# Side-chain replacements in a minibinder against a Ni,Fe-hydrogenase maturation factor

The surface covered by this 64-residue minibinder consisted of an exposed β-strand edge, a neighbouring loop and a short helical stretch. It belonged to a Ni,Fe-hydrogenase maturation factor from Coriobacteriia. All structures and binding outcomes here were computed, and none was measured.

Target: MSADSTQSSVEAPEPTGSSNEHPRSIAVICVGNKLMLDDGIGPAVYEELQARYDIPEQVTLFDVGCLSMDMLPTVHDFDMILTVDAVDGTGAEPGTVFRFAPDAMARRTGATASLHDLKLVDLFDAALLLGYEAEGLCLGMQVENPSPEVATIGLTPKVHAALPLLVETVAGELARVGSPLSPRQGSQTLDS

Starting binder: GPTDEEAMEVARRGYGDEFDLDNATVQRMIVEDDAVILLVKDDKFNYIFRFSKEEFERLLREVQ

Predicted structure:
């Protein structure tokens, strides 16, 4: 005799691909001093991103001269930190774009300092003490002259020619992590 | 010094959890006073990996 049994089924088919995921919050931190020639590559990327794209609400752009602990409250709110900066001493051609982890910069010692007094590891350590783990990634461009004898706005010709590559690399990284940028329509989508 | 293949395996041990380095190759090794820097490239990207000398030698011993 079959008993009348009530079975609770809590399994529902999941859609292929998660339709309810929220995008990660991302800080894009463009680092450098636009008054020092190629050290202005980070600020130049900041200006290009603002001019060419609609920035989704989960992505926030920052233009800073150097990283400092003043940013800790701001960084606290992000799942990912993407820095954009100059690098030097690689031996690669000016304009070559590199990807690296934040700890590659944080392990410098002694006289081999980055172009900026970068405190990114300190920001990540402080964020960890507050109980969250932000992921970090760095995009750096090998520059030609980040320390002109006289304050100089602009980029050297090779670095300037490569600026679109760095901008596209930033946009590509944002797309890879789920926050693609949309080119602005009708007013700022043309590179003119 | 290490071969390019040995240096690449050091890079995979140090950074393979963060980056997909299966098809990457070492382009250059730069030795500084207190660091070893590997410039690495795959089909899509260039990479910088920095090690202290002690860390690099430790990982290199595991590879060799």
């Amino acid at each position: 005799m079959s008993a009348d049994s009530t079975q609770s089924s809590v399994e529902a088919p999941e859609p292929t691909g998660s339709s309810n995921e929220h995008p990660r919050s991302i800080a894009v931190i463009c680092v450098g001093n636009k008054l020092m020639l190629d050290d202005g590559i980070g600020p130049a990327v900041y200006e290009e991103l603002q001019a060419r794209y609609d920035i989704p609400e989960q992505v926030t752009l920052f233009d800073v001269g150097c990283l400092s602990m003043d940013m800790l409250p701001t960084v606290h709110d992000f799942d990912m930190i993407l820095t954009v900066d100059a690098v030097d001493g690689t031996g690669a051609e000016p304009g070559t774009v590199f990807r690296f982890a934040p700890d590659a910069m944080a392990r410098r010692t002694g006289a081999t300092a980055s172009l900026h007094d970068l405190k990114l590891v300190d920001l990540f350590d402080a964020a960890l003490l507050l109980g969250y783990e932000a992921e970090g990634l760095c995009l750096g461009m090998q520059v030609e002259n980040p320390s002109p004898e006289v304050a100089t706005i602009g980029l050297t010709p090779k670095v300037h020619a490569a600026l679109p590559l760095l901008v596209e690399t930033v946009a590509g990284e944002l797309a890879r992590v789920g926050s693609p940028l949309s080119p602005r329509q009708g007013s700022q989508t043309l590179d003119s | 010094g290490p071969t390019d293949e040995e240096a690449m395996e050091v890079a995979r041990r140090g950074y393979g959890d963060e980056f997909d380095l299966d098809n990457a190759t070492v382009q250059r090794m730069i030795v500084e006073d207190d660091a070893v820097i590997l410039l690495v490239k795959d089909d899509k990207f260039n990479y910088i990996f920095r090690f202290s000398k002690e860390e690099f030698e430790r990982l290199l011993r595991e590879v060799q």

The binder's third strand paired with the target through backbone hydrogen bonds from N46 and I48 to target R99. Each round made replacements in the template, meaning the best design so far, and only a variant that ranked better became the new template.

## Round 1: R28Y

Binder R28, on the first strand, hydrogen-bonded to the backbone of target T90. With tyrosine there, the design ranked far worse and could not be placed reliably on the target. A rigid ring may have fitted poorly where flexible arginine had reached the loop.

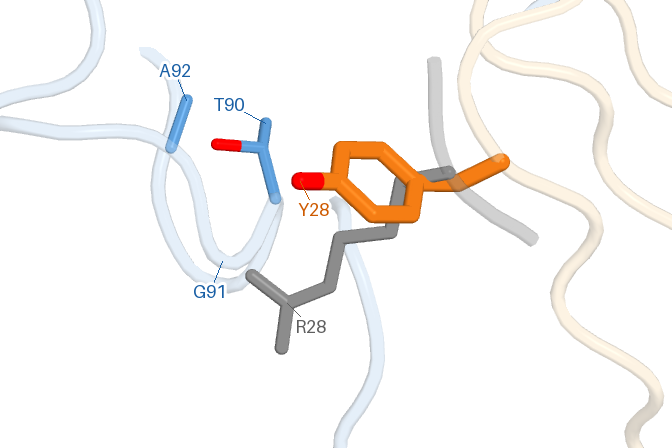
R28Y beside target T90, G91 and A92, with the old side chain gray, the new one orange and target residues blue. In every panel, a dashed line is a polar contact in that particular model; only those that persist from model to model count as bonds in the text.

## Round 2: L39I

On the binder's second strand, L39 rested against target T90 and F98. Computed binding went up with isoleucine, and L39I entered the template. I39 kept the same partners, so its earlier branching probably suited this nonpolar patch better. The gain came although binder E55 lost its salt bridge to target R107.

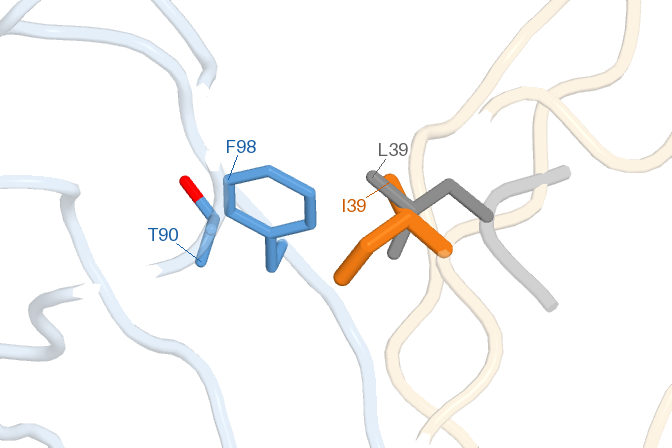
L39I with target T90 and F98.

## Round 3: F45I

Binder loop residue F45 lay against target R99. Isoleucine left the ranking about the same. I45 met target V97 and T169 instead, and the binder shifted, gaining a salt bridge from its K44 to target E168 while its F19 left target F100 and L137. These and other exchanges may have cancelled out.

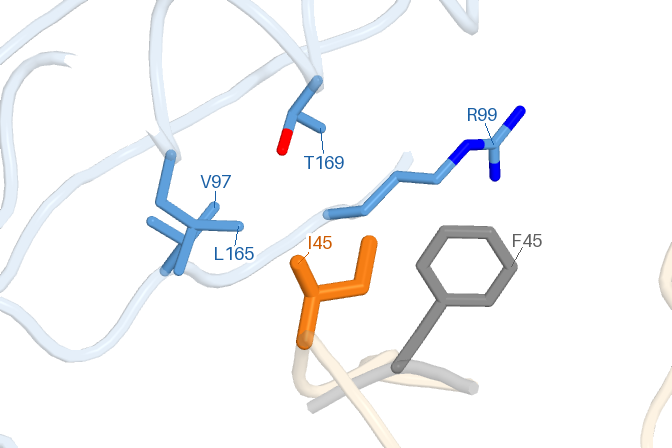
F45I with target V97, R99, L165 and T169.

## Round 4: I30V

I30, on the binder's first strand, only grazed target G89 and T90. Shortening it to valine brought a large predicted loss. V30 held no lasting contact and the binder moved, suggesting that isoleucine's extra carbon had helped seat it against the loop.

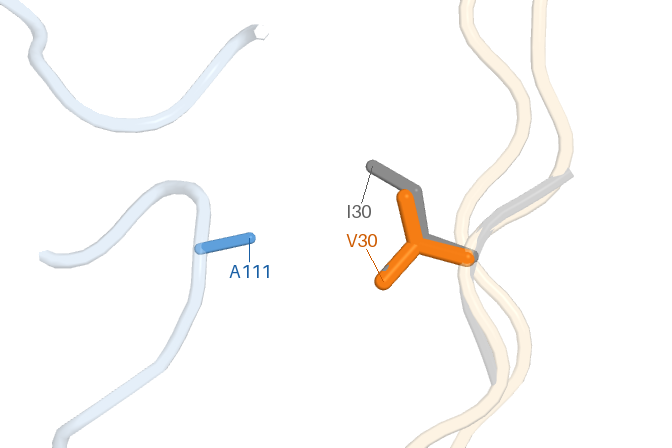
I30V near target A111, with the old binder laid onto the new pose.

## Round 5: F19Y and N46S

Binder loop residue F19 nestled against target R99, F100 and L137, while binder N46 touched target T96 and F98 and hydrogen-bonded to the V97 backbone. The double replacement ranked far worse. In a shifted pose, Y19 retained only R99, and S46 kept F98 and the strand pairing but lost T96 and V97. A hydroxyl in a nonpolar site, serine's shorter reach, or both could have been responsible.

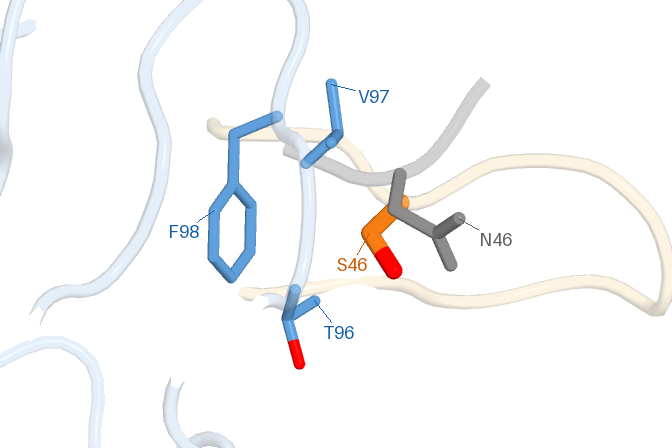
N46S with target T96, V97 and F98.

## Round 6: F19L and F45Y

Both binder phenylalanines touched target R99, with F19 also reaching F100 and L137. Computed binding went down sharply. The binder shifted, and Y45 stayed against R99 while L19 merely brushed it. Lost aromatic packing at position 19 was a plausible cause, though this round did not separate the replacements.

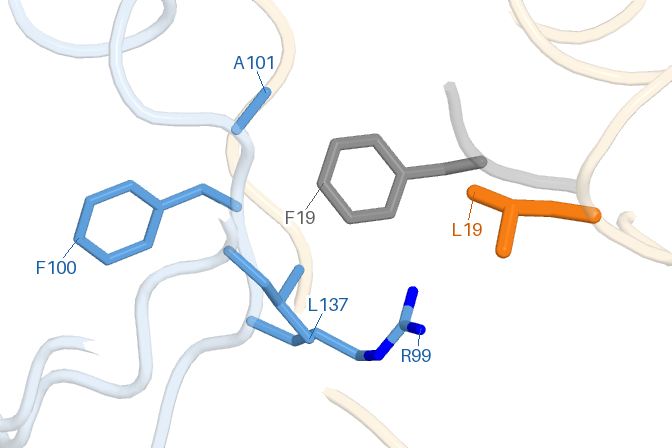
F19L with target R99, F100, A101 and L137.

## Round 7: E18L and D34K

E18, in the binder's first helix, skimmed target A101, and loop residue D34 had no stable partner in the template. The ranking hardly moved. L18 skimmed the same alanine and K34 found no partner, so charge at these positions seemed to matter little.

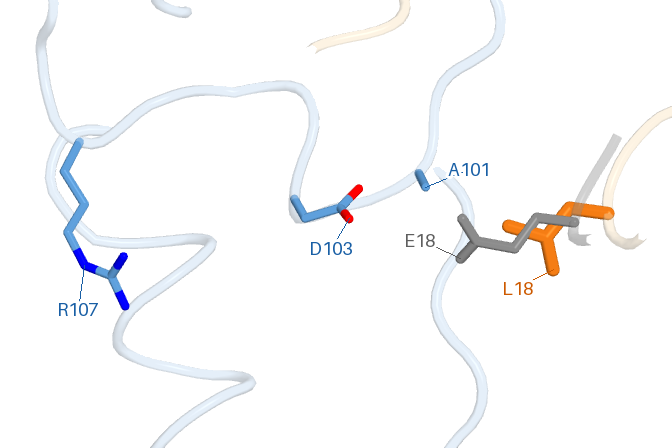
E18L with target A101, D103 and R107.

## Round 8: R28A

In the current template, binder R28 lightly touched target T90 and G91. Alanine produced a predicted loss. A28 no longer reached the loop. Taken with the tyrosine result, this suggested a preference for a long, flexible hydrogen-bond donor.

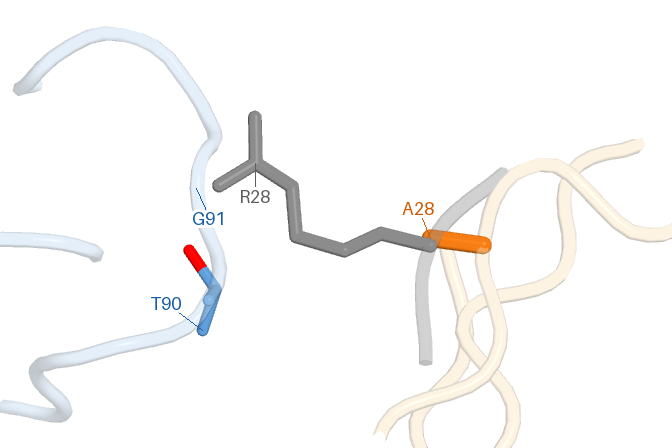
R28A with target T90 and G91.

## Round 9: E55Y

E55, in the binder's second helix, had lacked a persistent target contact since round 2. With tyrosine, computed binding stayed level. The ring made no lasting contact either, which probably explained the indifference.

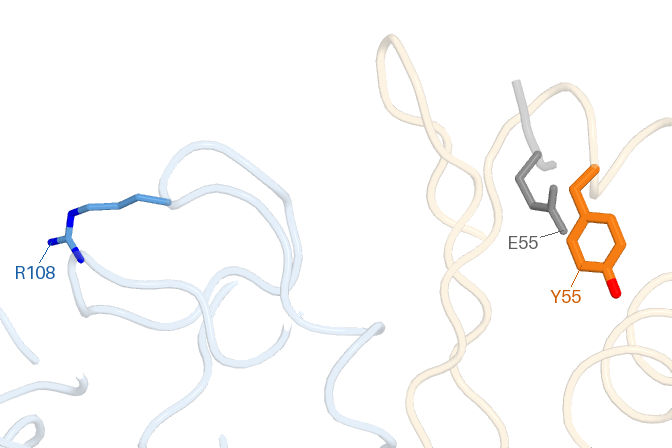
E55Y near target R108.

## Round 10: G14K and N23G

Neither G14, in the binder's first helix, nor N23, in a loop, engaged the target. The pair of replacements ranked better, and both joined the template. K14 formed a salt bridge with target D103, while G23 remained out of contact. Charge pairing was an appealing explanation, but glycine might also have relaxed the loop, and neither replacement was tested alone.

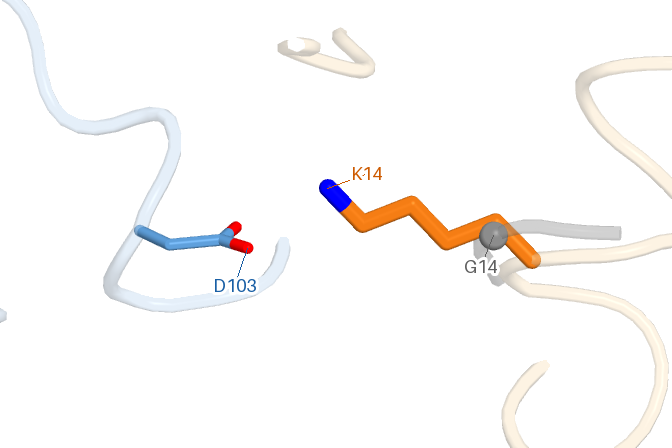
G14K with target D103.

## Round 11: M29I

Binder M29 sat on the first strand without a regular target partner. Isoleucine gave neither a predicted gain nor a loss. I29 was equally uninvolved, probably because strand side chains alternate, pointing it away from the face bearing R28 and I30.

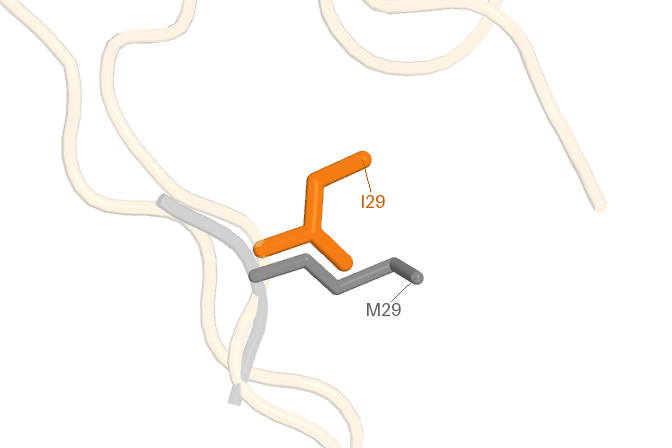
M29I, with no target residue close enough to draw.

## Round 12: E32L and D33P

These adjacent acidic residues in a binder loop had no firm hold on the target. The variant ranked alongside the template. Neither leucine nor proline gained a contact, and the loop apparently tolerated both lost charge and added rigidity.

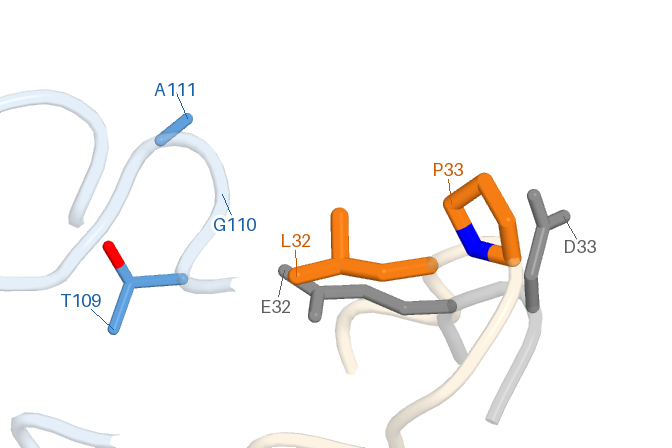
E32L and D33P near target T109, G110 and A111.

## Round 13: D22A and T25S

Binder D22, in a loop, and T25, on the first strand, lay outside the interface. Trimming both left computed binding essentially unchanged. The smaller side chains presumably sat too far from the target to matter.

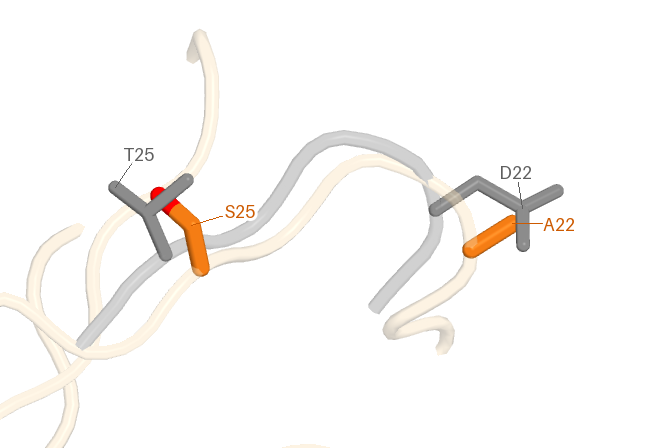
D22A and T25S, with no target residue near enough to show.

## Round 14: T25S and E32L

Binder T25 and E32, both without settled target contacts, were next replaced together. No clear change in rank followed. S25 stayed clear, and L32 grazed target A111, probably too lightly to help.

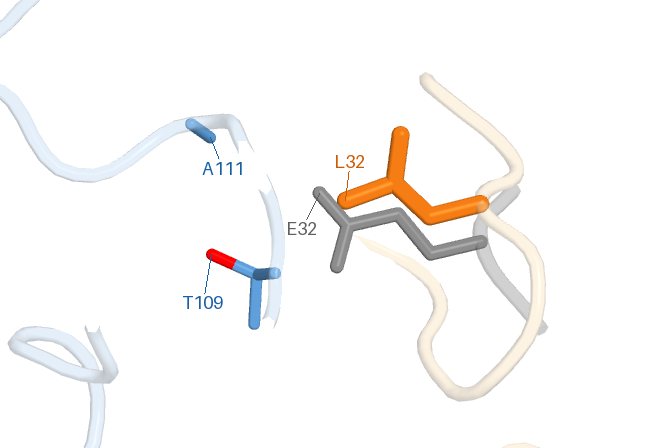
E32L with target T109 and A111.

## Round 15: K14A and Y15V

In the binder's first helix, K14 formed a salt bridge and Y15 a hydrogen bond with target D103. Replacing both caused a large predicted loss, and no dependable pose emerged. Neither new side chain could hydrogen-bond to a carboxylate, so a polar anchor had probably gone, though each replacement's share was unknown.

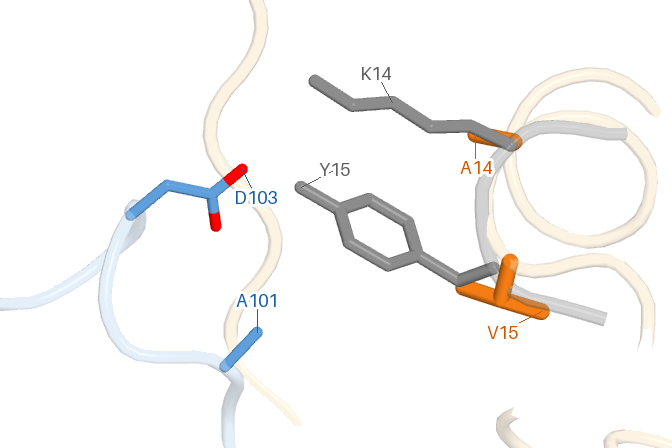
Y15V and K14A near target A101 and D103, with the variant laid onto the earlier design's pose.

## Round 16: F45Y

Binder F45, still against target R99, was now changed to tyrosine alone. The design ranked about the same, and Y45 kept that contact. Although the template had changed since round 6, this tolerance pointed to F19L as the likelier source of that earlier loss.

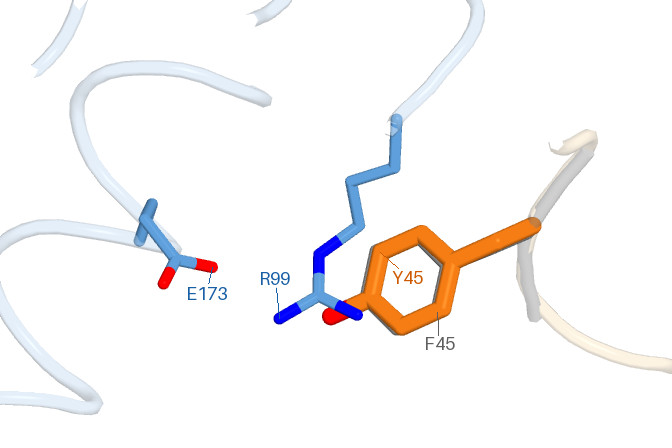
F45Y with target R99 and E173.

## Round 17: E32L and V40A

Neither binder loop residue E32 nor second-strand V40 touched the target consistently. Computed binding held steady after their replacement. L32 brushed target T109 and A40 found no partner, suggesting that both were peripheral to binding.

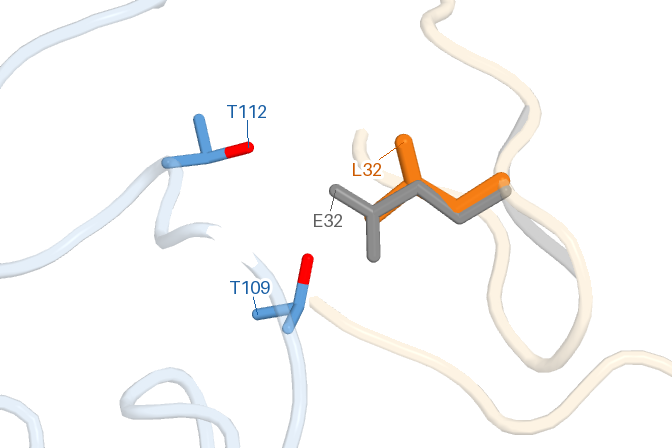
E32L with target T109 and T112.

## Round 18: F45W

Tryptophan replaced binder F45, whose ring leaned on target R99. The ranking was little changed. W45 retained R99 and added target T169. With isoleucine and tyrosine also neutral, this site seemed to accept varied bulky side chains without rewarding extra contact.

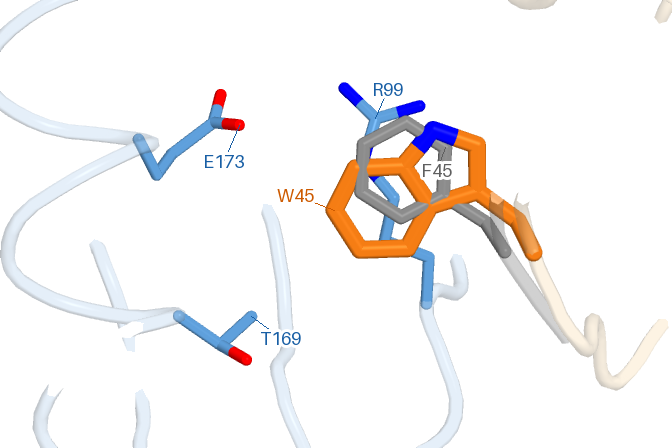
F45W with target R99, T169 and E173.

## The resulting design

The best design overall was the template from round 10, carrying G14K, N23G and L39I. It ranked better than the starting binder, and its interface was predicted with confidence.

Final binder: GPTDEEAMEVARRKYGDEFDLDGATVQRMIVEDDAVILIVKDDKFNYIFRFSKEEFERLLREVQ

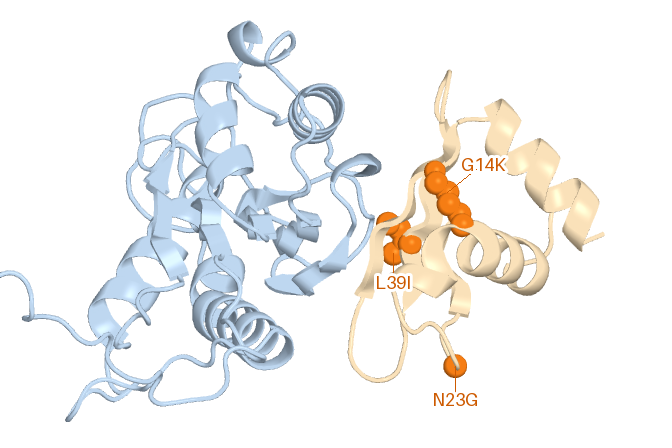
The final complex, with the target pale blue, the binder pale orange and side chains that differ from the start as orange spheres.

## What this target wanted from a binder

The predictions favored a binder paired with the target's strand edge through N46 and I48, with I48 against target F98 and F100, although position 48 was never varied. Around that pairing, they favored isoleucine at binder position 39 against target T90 and F98, isoleucine at 30 beside T90, and arginine at 28 reaching the loop backbone. Evidence from paired replacements also supported phenylalanine at 19 against target R99, F100 and L137, asparagine at 46, and lysine at 14 with tyrosine at 15 as polar partners for target D103.

The changes to avoid, by these predictions, were tyrosine or alanine at binder position 28, valine at 30, probably leucine at 19, and the pairs F19Y with N46S and K14A with Y15V. Other bulky residues at position 45, and hydrophobic additions at the fringe of the interface, were tolerated but brought no predicted gain.